Client: The target is thioredoxin from Bacillales: MSLNTWFSKGMTYTEYVENMQVNRLELEEIYQNVTFESSDVTYFTQLRDKNLQVITLTADWCGDAALCIPIMQRIAELISIELRFLIRDENLDLMDQYLTNGTARSIPIFIITNELGKELAVWGPRSPEVQKWVTEQRANLPAQDALDFQEKQKDMYATFKRRITTDPVIWQSVISDIRLRLENQLNN

The starting minibinder is: SREEEEKRALDQLYDDFRKAIDKAGYDDSPAIQEFLRRAREISERFGISLDDLANQAFLWIQFFR

Consultant: All structures here are modelled, so every binding effect is a prediction, not a measurement.

Client: Binder I32 rests on target W61, D51 bonds with target N23 and K161, and F63 nestles among target V134, M156 and F160. Is I32R+D51H+F63D likely to strengthen binding?

Consultant: No, it probably weakens it greatly. No reliable complex emerges. Putting charges into two hydrophobic contacts is a plausible cause.

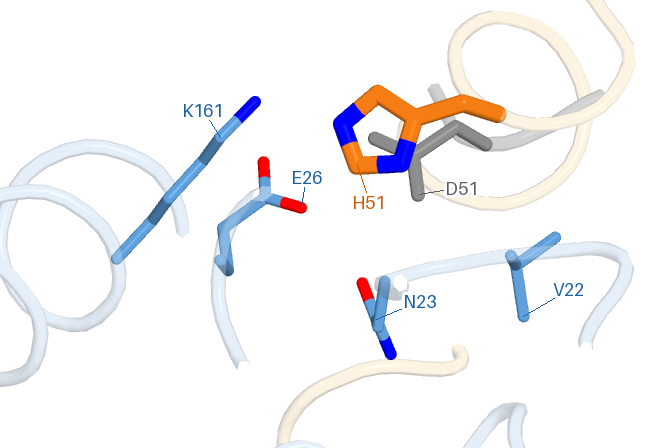
D51H, with the old side chain gray, the new one orange, and target V22, N23, E26 and K161 blue. Here and below, any dashes link polar atoms that lie close in one sampled model; the text counts only contacts that most of the models share.

Client: Binder D27 forms a salt bridge with target R105, Q62 meets target G63 and R126, and F63 occupies that hydrophobic patch. How does D27L+Q62R+F63N compare with the working design in affinity?

Consultant: It is predicted to fall far short, with no dependable binding position. Leucine cannot keep the bridge, and polar asparagine probably suits the patch poorly.

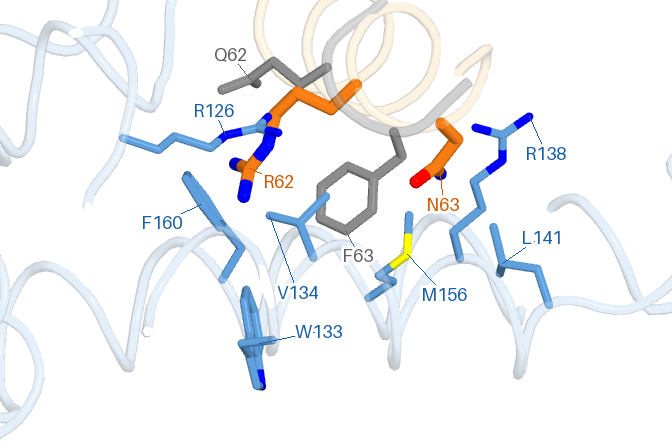
Q62R+F63N overlaid on the earlier pose, near target R126, V134, M156 and F160.

Client: Binder Y26 lies against target L99 and R105, and L59 against target Y157 and F160. Would Y26H+L59K bind better or worse?

Consultant: Worse, by prediction. H26 only grazes the target, while K59 meets target Q153 and Y157 but leaves F160. Lysine's charge may be unwelcome beside those rings.

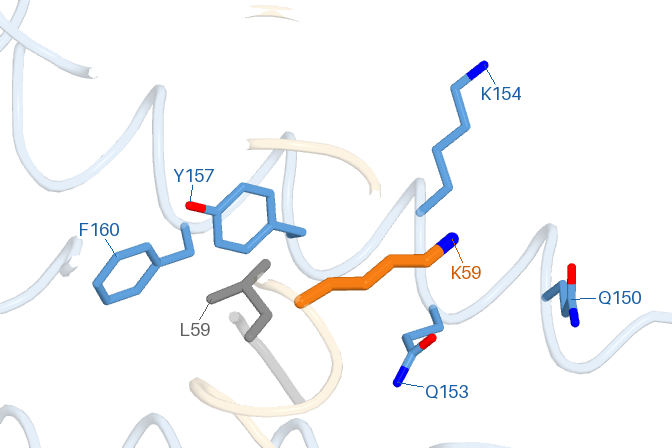
L59K beside target Q153, Y157 and F160.

Client: Binder D27 pairs with target R105, I32 touches target W61, and Q56 leans on target K154. If we make D27N+I32V+Q56E, do we lose affinity?

Consultant: Yes, predicted affinity falls sharply, and the mutant has no convincing placement. Though conservative, these mutations remove a salt bridge and shorten a hydrophobic side chain, and either could matter.

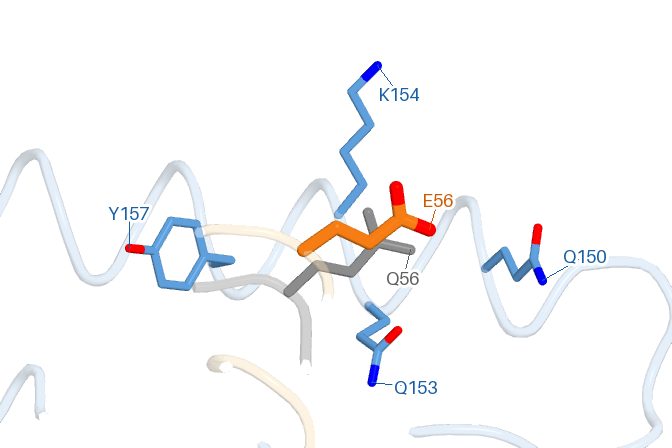
Q56E among target Q150, Q153, K154 and Y157.

Client: Binder R18 just brushes target Q144, and A54 sits on target V22. Give me a call on R18Y+A54V: keep, cut, or indifferent?

Consultant: Keep; predicted binding improves, making this the working design. Y18 settles against target Q144, and V54 reaches both V22 and W61 on the target. Either closer fit could explain the gain.

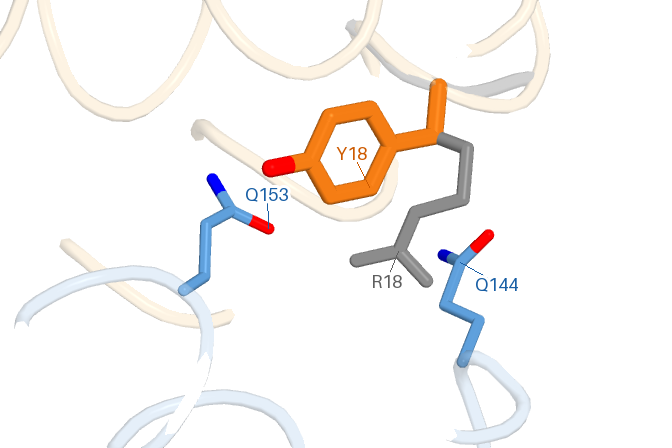
R18Y with target Q144 and Q153.

Client: Binder D27 still bridges to target R105, while D52 hardly reaches target Y157. Does D27I+D52N cost us anything in binding?

Consultant: Yes, a large loss is predicted, with no trustworthy pose. Every replacement of D27 so far accompanies a collapse, which implicates its salt bridge, although it never changes alone.

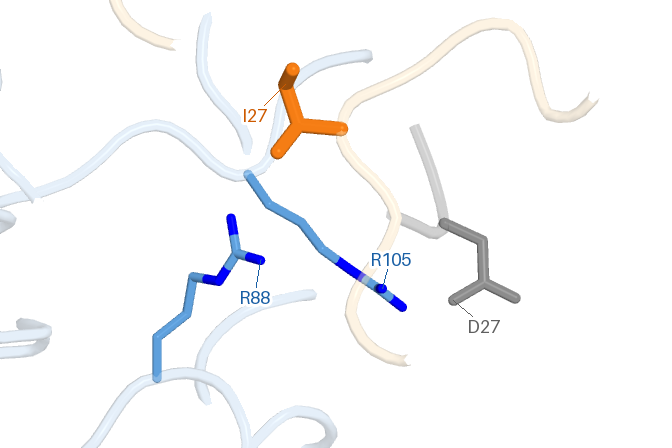
D27I overlaid on the earlier pose, near target R88 and R105.

Client: Binder D51 bonds with target N23, Y157 and K161, V54 spans target V22 and W61, and Q62's backbone bonds to target R126. Is D51Q+V54F+Q62N likely to strengthen binding?

Consultant: No, it probably weakens it severely. Q51 still bonds to target N23 and N62 adds a hydrogen bond to target G63, but F54 loses target W61 and the binder's D27 bridge disappears. Larger side chains at 51 and 54 may displace the binder.

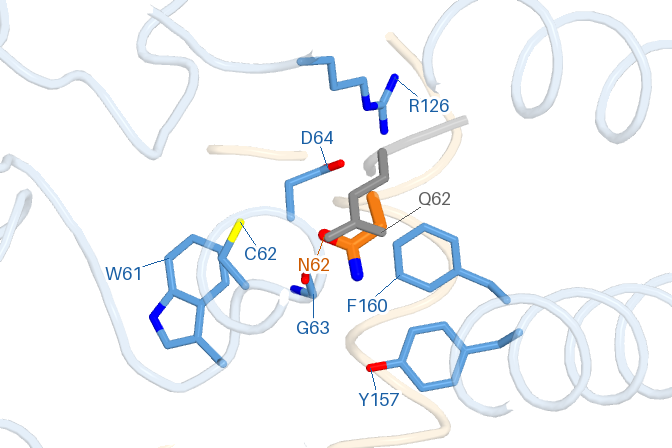
Q62N near target W61, G63, D64 and R126.

Client: Binder Y18 contacts target Q144, D28 pairs with target R88, and F58 lies on target W61. How does Y18K+D28L+F58M measure up to the working design?

Consultant: Its computed binding falls far below, and its placement is uncertain. Losing the D28 salt bridge or the Y18 packing could be responsible, but the mutations cannot be separated.

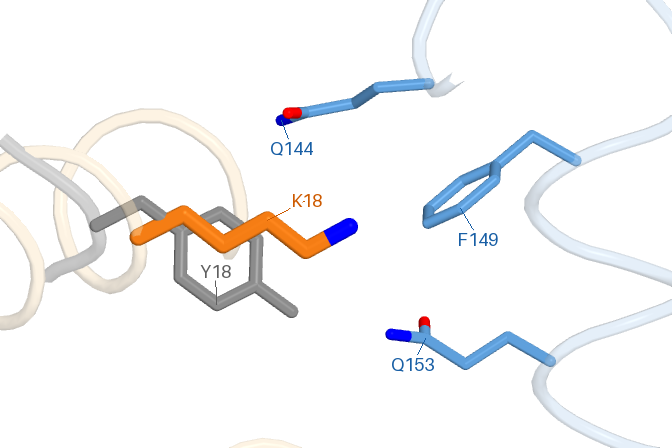
Y18K with target Q144, F149 and Q153.

Client: Binder R8 has no lasting target contact, F58 touches target W61, and L59 meets target M156 and Y157. Would R8A+F58M+L59F bind better or worse?

Consultant: Better, in the predictions, so it becomes the working design. M58 keeps target W61, while F59 retains leucine's partners and adds target L141 and Q153. The ring may fill this largely hydrophobic surface more fully. F58M now looks a less likely cause of the previous loss.

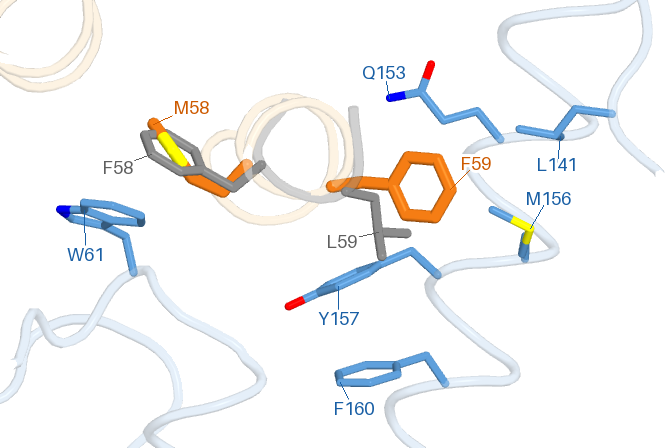
F58M+L59F against target W61, L141, Q153, M156 and Y157.

Client: Binder I32 covers target W61, D51 bonds to target N23 near E26, and F59 has the contacts just described. Do we lose affinity with I32Q+D51E+F59M?

Consultant: Yes, expected affinity drops steeply, and no clear binding arrangement remains. Glutamine may be too polar for target W61, while glutamate could bring negative charge closer to target E26.

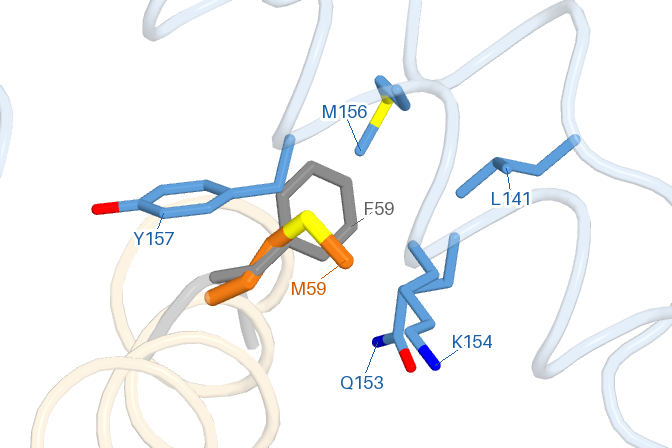
F59M among target L141, Q153, M156 and Y157.

Client: Binder D51 sits near target E26, Q62 bonds with target G63, D64 and R126, and F63 contacts target W133, V134, M156 and F160. Keep, cut, or indifferent on D51N+Q62H+F63A?

Consultant: Indifferent; predicted binding is flat, so the working design stays. N51 hydrogen-bonds to target N23 and E26, H62 to target D64, and A63 rests on target R138. Relieving charge repulsion may offset lost packing, or the ring may be dispensable.

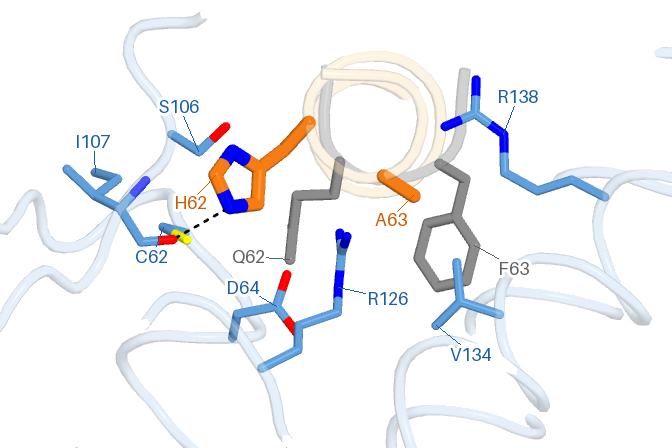
Q62H+F63A near target C62, D64, R126 and R138.

Client: Binder E6 makes no consistent target contact, Q33 touches target D89, and I61 skims target W61. Does E6R+Q33M+I61Y cost us any binding?

Consultant: No, it is predicted to gain binding and becomes the working design. M33 still touches target D89, while R6 and Y61 lack stable contacts. Binder W60 picks up target F149 and Q153, but the mutated residues' own contacts do not explain the gain.

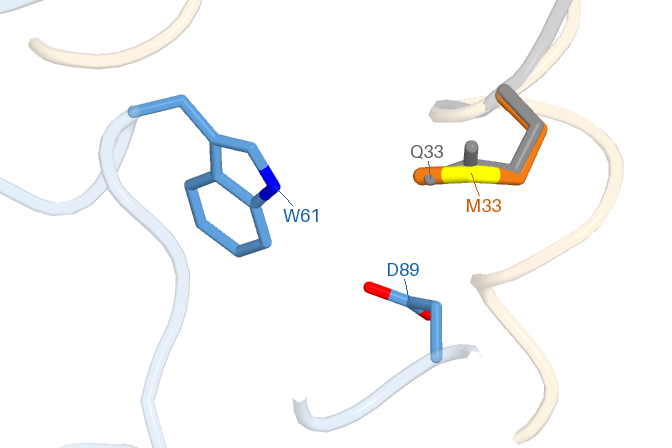
Q33M beside target W61 and D89.

Client: Binder I32 sits on target W61, N55 hydrogen-bonds to target N23 and Y157, and A57 grazes target Q153. Is I32Y+N55G+A57L likely to tighten binding?

Consultant: No, it probably loosens it greatly. Y32 contacts target W61 and R88, but G55 loses both hydrogen bonds and L57 finds no steady partner. Glycine may also destabilize the helix.

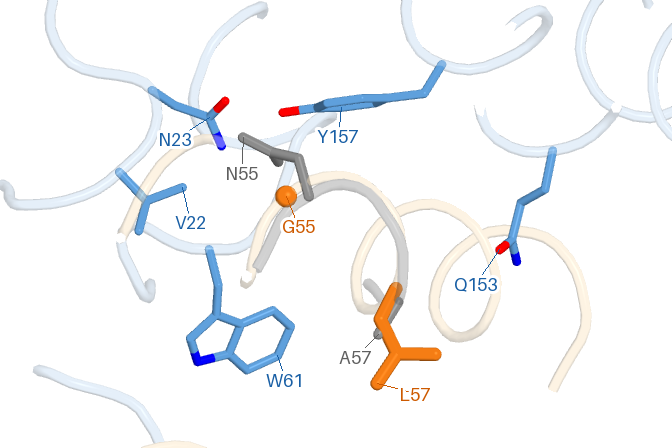
N55G+A57L with target V22, N23, Q153 and Y157.

Client: Binder Y26 leans on target R105, I32 on target W61, and F59 on target M156, Y157 and F160. How does Y26D+I32L+F59P compare in affinity?

Consultant: It is predicted to match the working design closely, which we retain. D26 scarcely reaches target R105, L32 keeps target W61, and P59 meets target Q153, M156 and Y157. Preserved hydrophobic contact may help, though tolerance of proline in a helix is surprising.

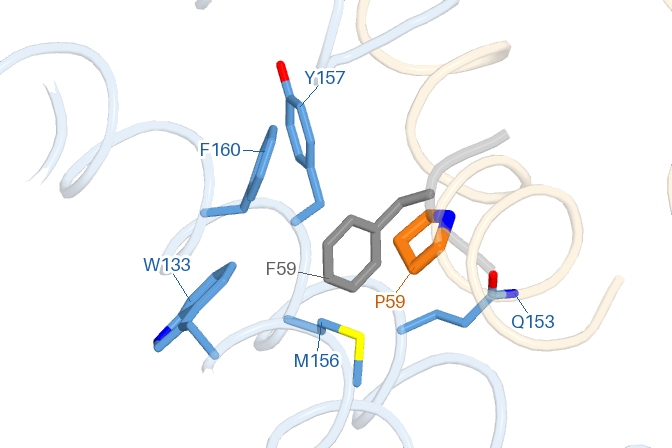
F59P among target Q153, M156, Y157 and F160.

Client: Binder A57 brushes target Q153, and F63 contacts target D64, R126, V134 and F160. Would A57G+F63L bind better or worse?

Consultant: Neither; modelled binding is about the same, so these mutations are not carried forward. G57 still brushes target Q153, while L63 touches target V134 and bonds through its backbone to target R138. A smaller nonpolar side chain seems sufficient.

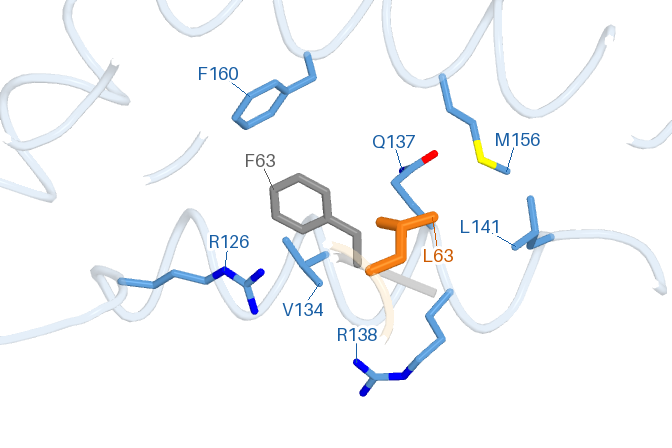
F63L near target R126, V134, R138 and F160.

Client: Binder R40 lightly touches target Q21, and D51 bonds to target N23's backbone. If we make R40K+D51Y, do we lose affinity?

Consultant: Yes, computed affinity falls a long way. K40 remains peripheral, while Y51 hydrogen-bonds to target E26, Y157 and K161. Despite those bonds, its bulk may shift the helix, since binder L50 loses target V22.

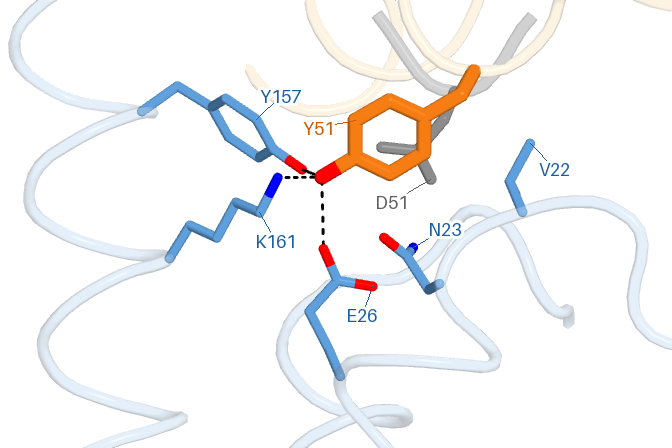
D51Y among target N23, E26, Y157 and K161.

Client: Which design is best overall?

Consultant: The one carrying E6R+R8A+R18Y+Q33M+A54V+F58M+L59F+I61Y, whose interface is confidently modelled and whose predicted binding far exceeds the start: SREEERKAALDQLYDDFYKAIDKAGYDDSPAIMEFLRRAREISERFGISLDDLVNQAMFWYQFFR

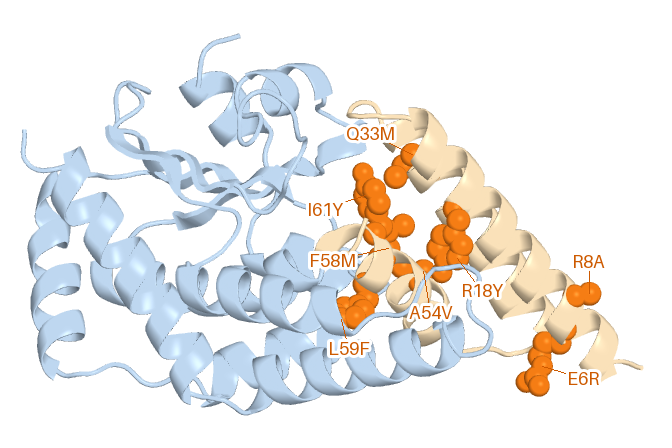
The final complex, with the target pale blue, the binder pale orange and side chains changed from the start as orange spheres.

Client: What does this target want from a binder?

Consultant: The predictions favor nonpolar packing around target W61, from isoleucine or leucine at binder position 32, valine at 54 and methionine at 58. They also favor binder F59 against target M156 and Y157, Y18 near target Q144, and a nonpolar residue at binder position 63, where size seems flexible.

Around that core, they favor acidic binder D27 and D28 facing target R105 and R88, binder N55 bonding to target N23 and Y157, and a short aspartate or asparagine at binder position 51.

They argue against removing those salt bridges, enlarging binder position 51, or putting polar or charged side chains at 32 or 63. Because the mutations always come in groups, each preference remains an inference.